A phenylalanine on a loop, with valines and acidic side chains for neighbours, marked the binding site on this target, a CBS domain-containing protein from Burkholderiales. All structures and binding outcomes here were predicted by computation, and none was measured.

Target sequence: MPIMECCNIGVVCCDADASIPQVAELMRRHHVGDVVVVEYQDDKRIPVGIVTDRDIVMETVALQVDTEVFTAGDLMSAPVVSVQKDDGFIETLRLMRNNKIRRLPVVSADGALYGIVTADDIVRLLAMELSMMTSAIVEQPIREGRLRK

Starting minibinder, 81 residues: SDGSESSDSRRERRERREEREERRMRSIAILQRAYPRLQARLKRAKRRRRRRGSSAASRRRERRLRSALRQFAKQILILMQ

Structure prediction before any mutation:
């Protein structure tokens, strides 16, 4: 199953030169906890990093540094870990586990930003599939003389 | 549950220490990456003020950059202890 089936296409983005207050405003306006940092190449958005609300708290407010002099490019997690839109969900979950991250950008073959996927999105999809399988098993009782399947 | 420490509790403390160290090293890297960018901005601001003269806005910009550099250096030193 390709990851594009469970990713969110409406991705909140900013340039690397965005100030931290600008990034925080995007988070507030769009009700998101992270913003993908992009560069433009031939009108394509290429993800280069991610900034989270935790990053802002931990790396600027907590350290009492001037947020107006920081940029998304200074603060972002880079290089960005991403998946292709046609990649499977198991491969995606392995990347999340190995890199200790719970979300990552989904890109097209040319590297352009397609969407964002979270571990919760994948778990939700798997839970729905498991629920449908469980219903099929419960409604189809084991018949006498049949080997277990 | 009676207060004795289990192997899970020891592992959890070790994991918390490792997470704090990773965050500390990340903070240092972020500040060190931003520091030379801010130094270059201050250098340009000093040149501009010498050429064009002093205004309230130019003085505020230079003070802001100096203050930010001092705070970055302070935090780097604290984090490296």
């Amino acid at each position: 199953m390709p990851i594009m089936e469970c990713c969110n296409i409406g991705v909140v983005c900013c340039d690397a030169d965005a100030s931290i207050p600008q990034v925080a405003e995007l988070m507030r306006r769009h009700h998101v906890g992270d913003v993908v940092v992009v560069e433009y190449q031939d009108d394509k958005r290429i993800p280069v990093g991610i900034v989270t609300d935790r990053d802002i708290v931990m790396e600027t407010v907590a350290l009492q540094v001037d947020t107006e002099v920081f940029t998304a490019g200074d603060l972002m997690s880079a290089p960005v870990v991403s998946v292709q839109k046609d990649d499977g969900f198991i491969e995606t979950l392995r990347l999340m586990r190995n890199n200790k991250i719970r979300r990552l950008p989904v890109v097209s073959a040319d590297g352009a930003l397609y969407g964002i996927v979270t571990a919760d999105d994948i778990v939700r999809l798997l839970a729905m599939e498991l629920s449908m399988m469980t219903s099929a098993i419960v409604e189809q009782p084991i018949r006498e003389g049949r080997l277990r399947k | 549950s009676d207060g004795s420490e289990s192997s899970d509790s020891r592992r959890e403390r070790r994991e918390r220490r490792e997470e704090r160290e990773e965050r500390r090293m990340r903070s240092i890297a972020i500040l060190q990456r931003a520091y030379p960018r801010l130094q270059a901005r201050l250098k340009r601001a000093k040149r501009r003020r010498r050429r064009r003269g002093s205004s309230a806005a130019s003085r505020r910009r230079e003070r802001r950059l100096r203050s930010a550099l001092r705070q970055f250096a302070k935090q780097i030193l604290i984090l490296m202890q």

The binder met that residue, target Phe70, with Ile30 and Ala34 from helix 1 and Phe72 from helix 2. Around them, binder Arg26, Arg37 and Arg64 formed salt bridges with target Asp55, Asp74 and Asp66, respectively. Every swap was made in the binder, and each variant was built on and compared with the baseline, the best design up to that point.

## Variant 1: Q71P

Once Q71P was in the sequence, predicted affinity was far lower. Gln71, on binder helix 2, had hydrogen-bonded to the backbone of target Leu63 and rested against target Gln64 and Val65. Proline kept none of this, and binder Gln75 also lost its hold on Leu63. Lacking a backbone NH, proline may have distorted the helix as well. The starting design remained the baseline.

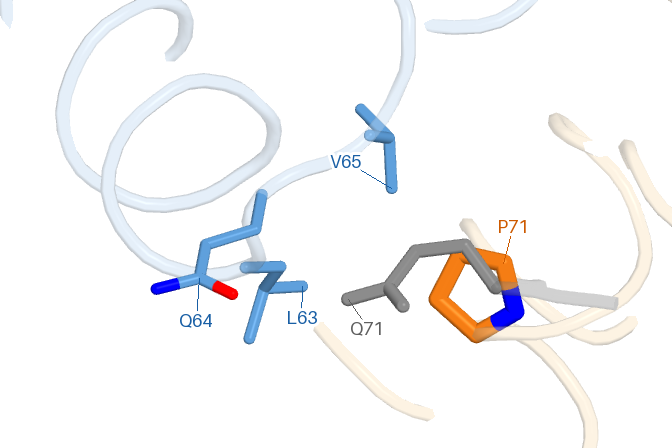
Q71P is shown with the old side chain in gray, the new one in orange, and target Leu63, Gln64 and Val65 in blue. In every panel, a dashed line is a polar contact in that particular model; only those that persist from model to model count as bonds in the text.

## Variant 2: A34E

A34E on the target: a large predicted impairment. Ala34 of binder helix 1 had sat against target Phe70 and Asp74, and with glutamate there the binder could not be placed reliably. A longer, negative side chain probably fitted badly between an aromatic ring and another carboxylate. The swap was dropped.

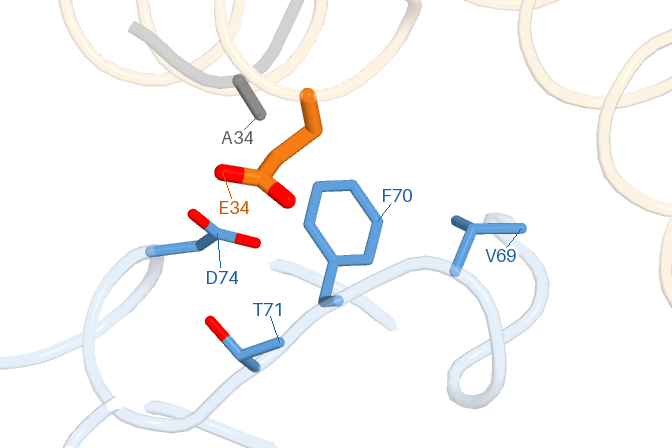
A34E is shown with target Val69, Phe70, Thr71 and Asp74.

## Variant 3: A34L

Summary for A34L: a predicted setback, and it was not kept. Leucine touched target Phe70 and Asp74 just as alanine had, so the contacts alone did not explain the loss. Since an uncharged replacement also did harm, space at this position was probably limited.

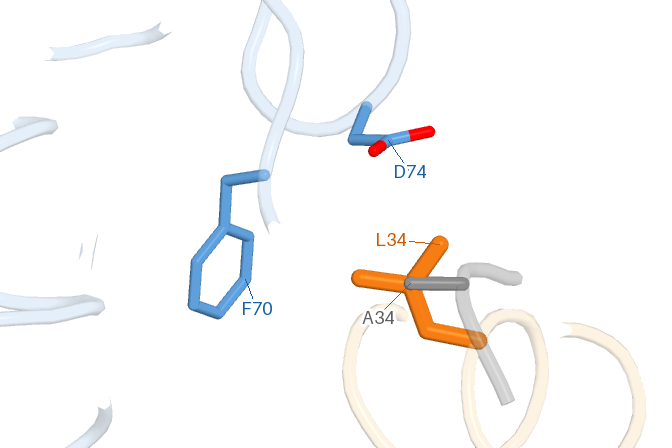
A34L is shown beside target Phe70 and Asp74.

## Variant 4: R26P+L38D

With R26P+L38D in place, expected affinity fell steeply, and the pair was discarded. On binder helix 1, Arg26 had paired with target Asp55 and hydrogen-bonded to target Ser77 and the Leu75 backbone, while Leu38 had covered target Val69. The variant gave no trustworthy binding geometry. A proline within the helix or a charge against valine could each have been responsible.

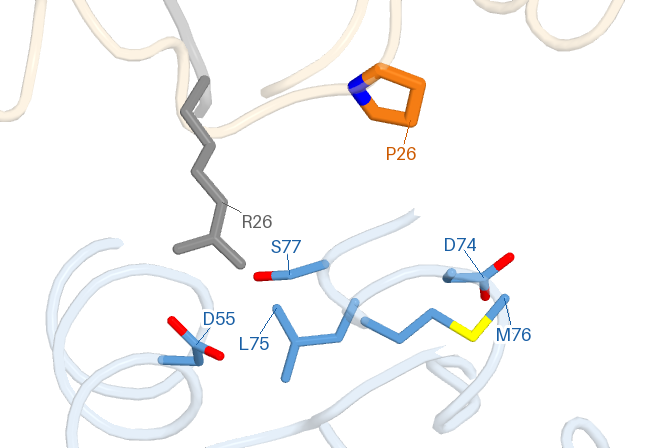
R26P is overlaid on the earlier design's pose, with target Asp55, Leu75 and Ser77.

## Variant 5: R41K

R41K on the target: a probable wash in the prediction, leaving the baseline unchanged. Arg41 on binder helix 1 had only grazed target Val69, and the shorter lysine found no lasting partner. There was apparently little to lose.

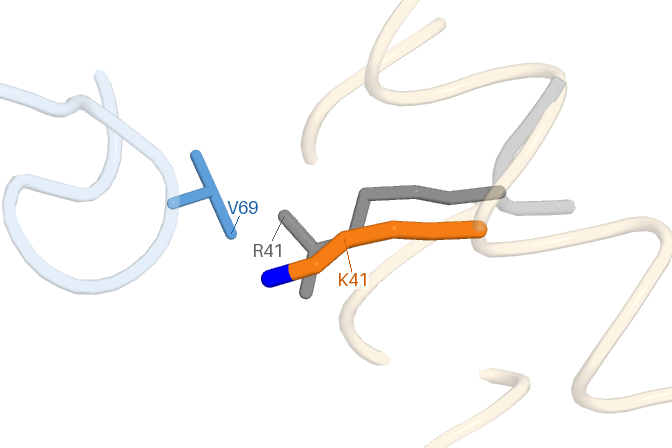
R41K is shown near target Val69.

## Variant 6: S6G

Summary for S6G: a neutral change in computed binding, not carried forward. The position lay in a binder loop, where neither serine nor the more flexible glycine engaged the target.

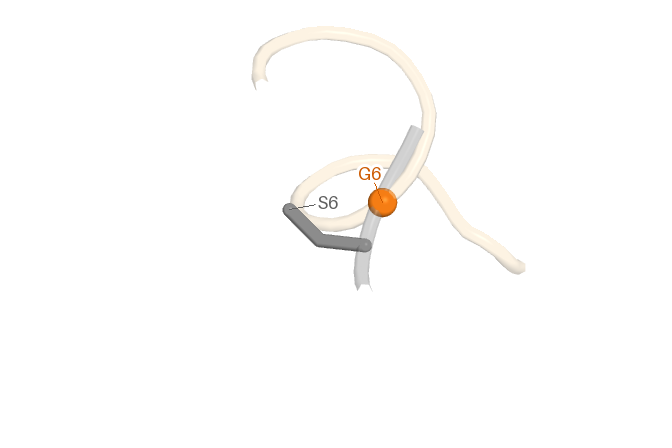
S6G is shown with no target residue near enough to draw.

## Variant 7: R23M+R41F

Once R23M+R41F was introduced, modelled affinity was far lower, and the baseline stood. Binder Arg23 had leaned on target Met58, close to the like charge of target Arg54, while binder Arg41 had been marginal. Methionine should have eased that repulsion, yet with both helix 1 arginines turned hydrophobic, no dependable complex emerged. The old contacts offered no clear cause.

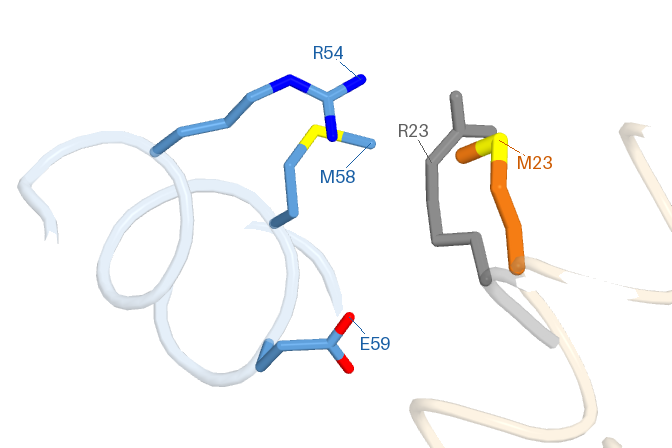
R23M is shown with target Arg54, Met58 and Glu59.

## Variant 8: R41L

R41L on the target: predicted to make little difference, and not retained. Leucine gave up arginine's faint contact with target Val69 and made no steady one of its own. Together with the lysine result, this suggested that the baseline did not depend on a charge at binder position 41.

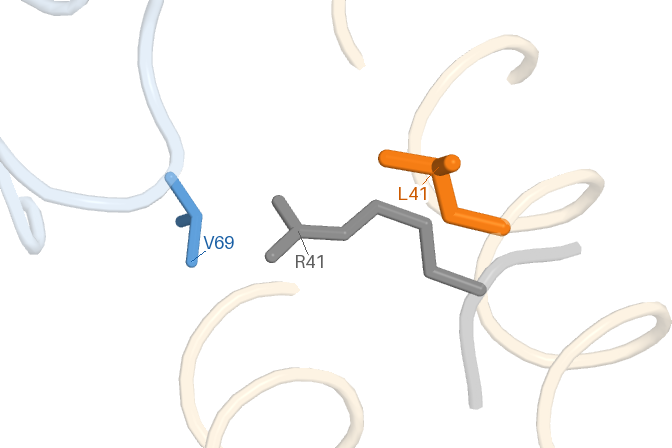
R41L is shown near target Val69.

## Variant 9: A68L+Q75F

Summary for A68L+Q75F: a large predicted setback, so the pair was set aside. On binder helix 2, Leu68 reached target Glu68 and Val69, where alanine had only brushed Val69. Binder Phe75 kept glutamine's contact with target Leu63 and added Phe70. However, binder Gln71 lost its hydrogen bond to Leu63 and its packing on target Val65, and binder Arg64 left Glu68. The added bulk may have shifted the helix, though neither swap could be blamed individually.

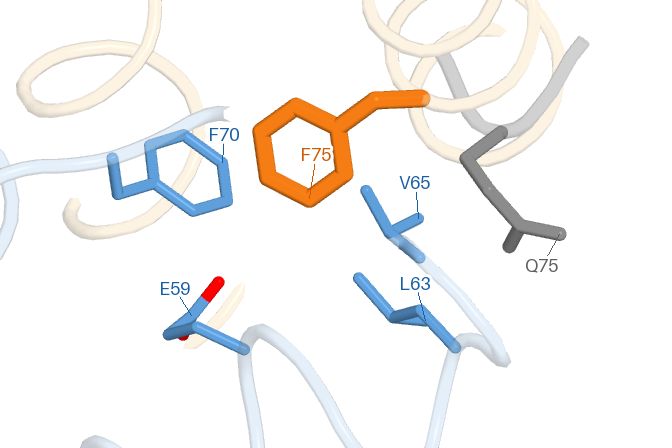
Q75F is shown with target Glu59, Leu63, Val65 and Phe70.

## Variant 10: R26Y

With R26Y in the sequence, predicted affinity was lower. Tyrosine preserved the hydrogen bond to target Ser77 but lost the salt bridge to target Asp55 and the bond to the Leu75 backbone. Arginine's charge and multiple hydrogen-bond donors seemed better suited to this polar patch, and it stayed.

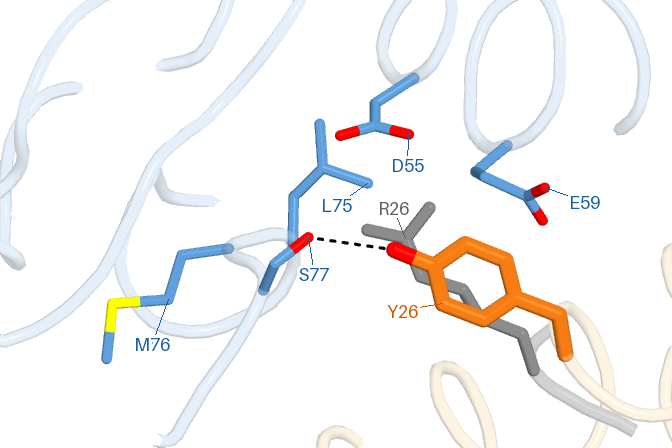
R26Y is shown with target Asp55, Leu75 and Ser77.

## Variant 11: R41K+F72V

R41K+F72V on the target: a computed wash, and the baseline held. Binder Lys41 again had no stable partner. On helix 2, Phe72 had packed against target Val65 and Phe70, whereas valine only skimmed target Val65 and Val69. Binder Gln71 moved its hydrogen bond to the backbone of target Asp66, and binder Gln75 took over at Leu63. The lost ring appeared either dispensable or compensated for.

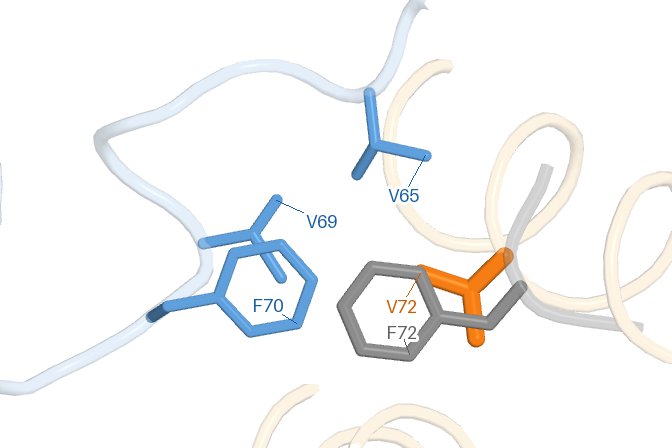
F72V is shown with target Val65, Val69 and Phe70.

## Variant 12: R23Y+F72A

Summary for R23Y+F72A: a predicted improvement, and the new baseline. Binder Tyr23 kept the contact with target Met58 and both packed against and hydrogen-bonded to target Arg54, where two positive charges had been close. Binder Ala72 made no lasting contact, while binder Leu38 moved from target Val69 to Phe70 and binder Arg41 bonded to target Thr71. Relief of repulsion was a plausible reason, but a smaller residue 72 may also have let the helices settle, and neither swap was tested alone.

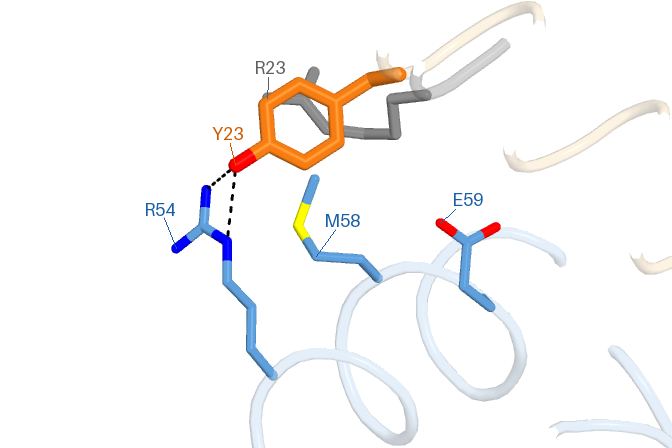
R23Y is shown with target Arg54, Met58 and Glu59.

## Variant 13: R33T+R64E

Once R33T+R64E was added, expected affinity was far lower and the binder's placement became uncertain. Arg33 on helix 1 had hydrogen-bonded to the target backbone at Asp74 and Met76, probably beyond threonine's reach. Arg64 on helix 2 had paired with target Asp66 and lain against target Glu68, both likely to repel a glutamate. Either change could have mattered, and neither was kept.

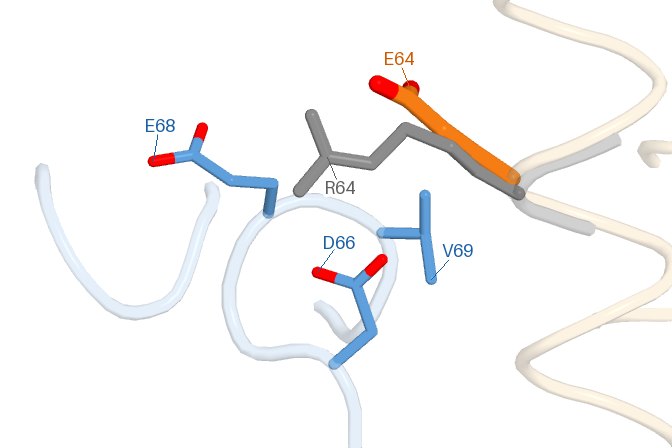
R64E is shown with target Asp66, Glu68 and Val69.

## Variant 14: A68L

A68L on the target: a predicted improvement, adopted into the baseline. Alanine had scarcely reached target Asp66 and Val69, but leucine packed against both and against target Glu68, apparently filling spare room. Binder Arg64 gained a salt bridge to Glu68 and binder Leu31 met target Phe70, although a bridge from binder Glu22 to target Lys100 was among the losses. This cast suspicion on Q75F in variant 9, with the caveat that the earlier binder still carried Arg23 and Phe72.

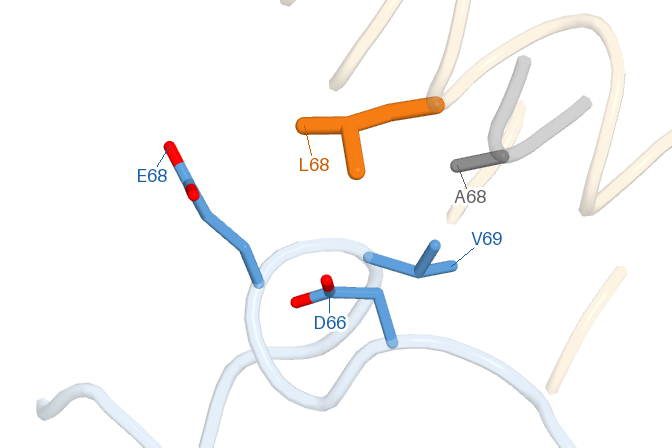
A68L is shown with target Asp66, Glu68 and Val69.

## Variant 15: I30K+Q71E

Summary for I30K+Q71E: a neutral change in modelled binding, not taken up. Binder Lys30 gave up isoleucine's contact with target Phe70 but formed salt bridges to target Asp55 and Glu59. Binder Glu71 kept the bond to the backbone of target Asp66 and added packing, while bringing a like charge near that aspartate. Gains and costs may have cancelled.

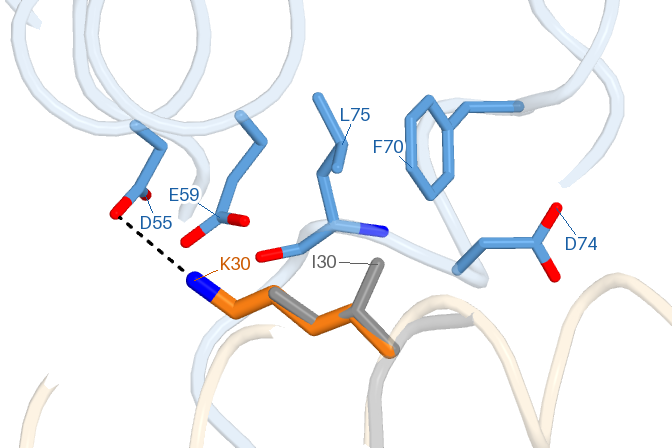
I30K is shown with target Asp55, Glu59, Phe70, Asp74 and Leu75.

## Variant 16: S27N

With S27N in place, computed affinity dropped sharply, so serine stayed. Ser27 on binder helix 1 had hydrogen-bonded to target Glu59, whereas asparagine lay against target Leu63. Binder Tyr23 also traded its bond with target Arg54 for one to the Met58 backbone. The small hydroxyl probably suited a spacing that the larger amide could not match.

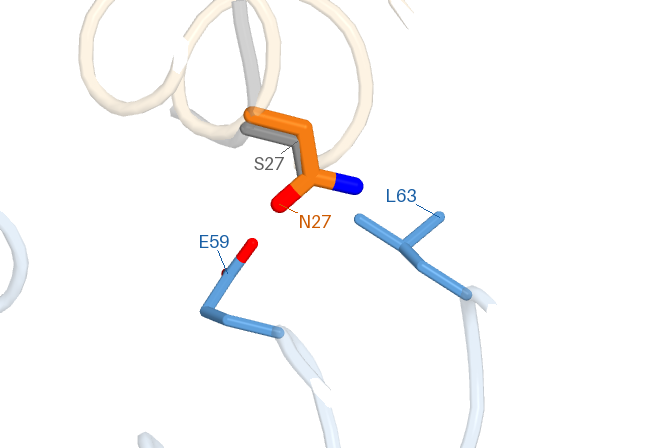
S27N is shown with target Glu59 and Leu63.

## Variant 17: K74R

K74R on the target: a predicted wash, with no change of baseline. The swap conserved a positive charge on binder helix 2, and neither side chain made sustained contact with the target.

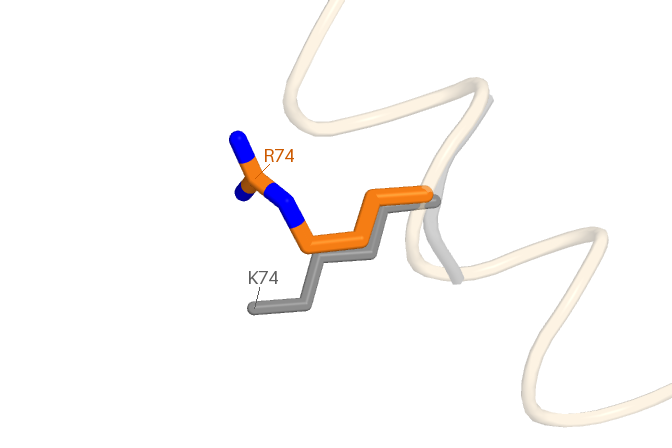
K74R is shown with no target residue near enough to draw.

## Variant 18: A34F+Q75I

Summary for A34F+Q75I: a severe predicted setback, and the pair was rejected. Binder Ala34 had fitted against target Phe70 and Asp74, and binder Gln75 against target Val65, but the variant had no reliable bound arrangement. Crowding at position 34 would agree with the earlier swaps there, though isoleucine at 75 may have contributed.

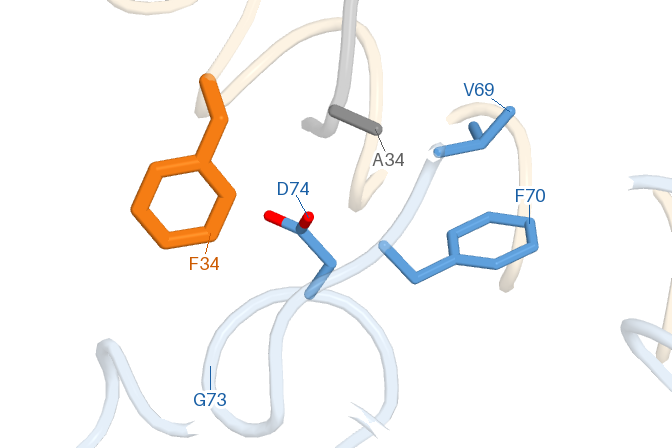
A34F is overlaid on the earlier design's pose, with target Val69, Phe70, Gly73 and Asp74.

## Variant 19: A34I+L68K

Once A34I+L68K was in the sequence, predicted affinity was far lower, and the baseline was retained. Binder Ile34 added target Val69 to alanine's contacts. Binder Lys68 kept leucine's packing partners and formed salt bridges with target Asp66 and Glu68, while binder Arg64 lost its bridge to Glu68. These mostly richer contacts did not explain the drop. Bulk at position 34 was again a suspect, but the two effects were not separated.

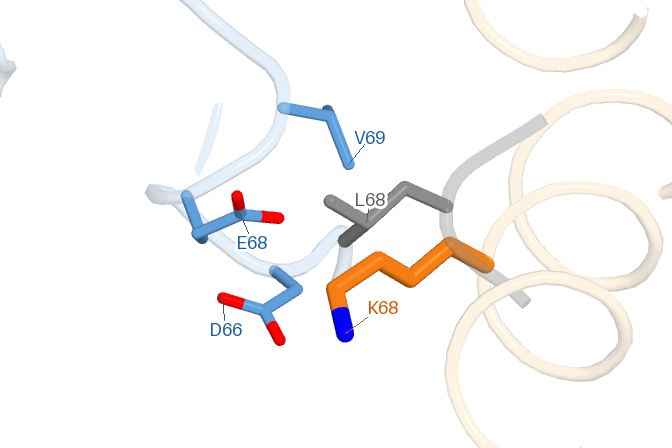
L68K is shown with target Asp66, Glu68 and Val69.

## The resulting design

The best design was variant 14, carrying R23Y+A68L+F72A. It was predicted to bind far better than the start, with a confidently modelled interface.

Final sequence: SDGSESSDSRRERRERREEREEYRMRSIAILQRAYPRLQARLKRAKRRRRRRGSSAASRRRERRLRSLLRQAAKQILILMQ

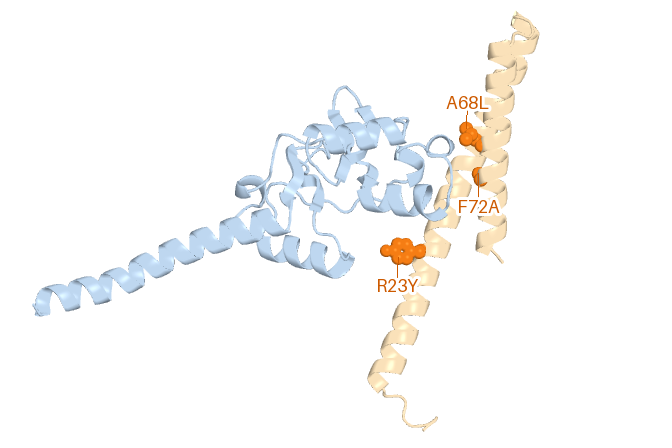
The whole final complex is shown with the target in pale blue, the binder in pale orange, and the side chains changed by R23Y+A68L+F72A as orange spheres.

## What the target wants

On binder helix 1, the predictions favored a small alanine at 34 against target Phe70 and Asp74, serine at 27 for target Glu59, and arginine at 26 facing the patch around target Asp55. Single swaps supported each of these. Binder Ile30, Leu31 and Leu38 supplied nonpolar packing around target Val69 and Phe70, although lysine at 30 was tolerated alongside Q71E. Tyrosine at 23, beside target Arg54, was favored jointly with alanine at 72.

On helix 2, the predictions favored leucine at 68 against the target's Asp66, Glu68 and Val69. The best design also kept binder Arg64 for those two acids, Gln71 for the target backbone and Gln75 for target Val65, while Arg33 and Arg37 on helix 1 held target Asp74. Binder positions 6, 41 and 74 offered no predicted gain from the single swaps tried.

The predictions argued against enlarging binder residue 34, putting asparagine at 27 or tyrosine at 26, and placing proline in an interface helix. Acids at 38 or 64 and bulky hydrophobic residues at 75 also looked risky, though only paired swaps spoke to them.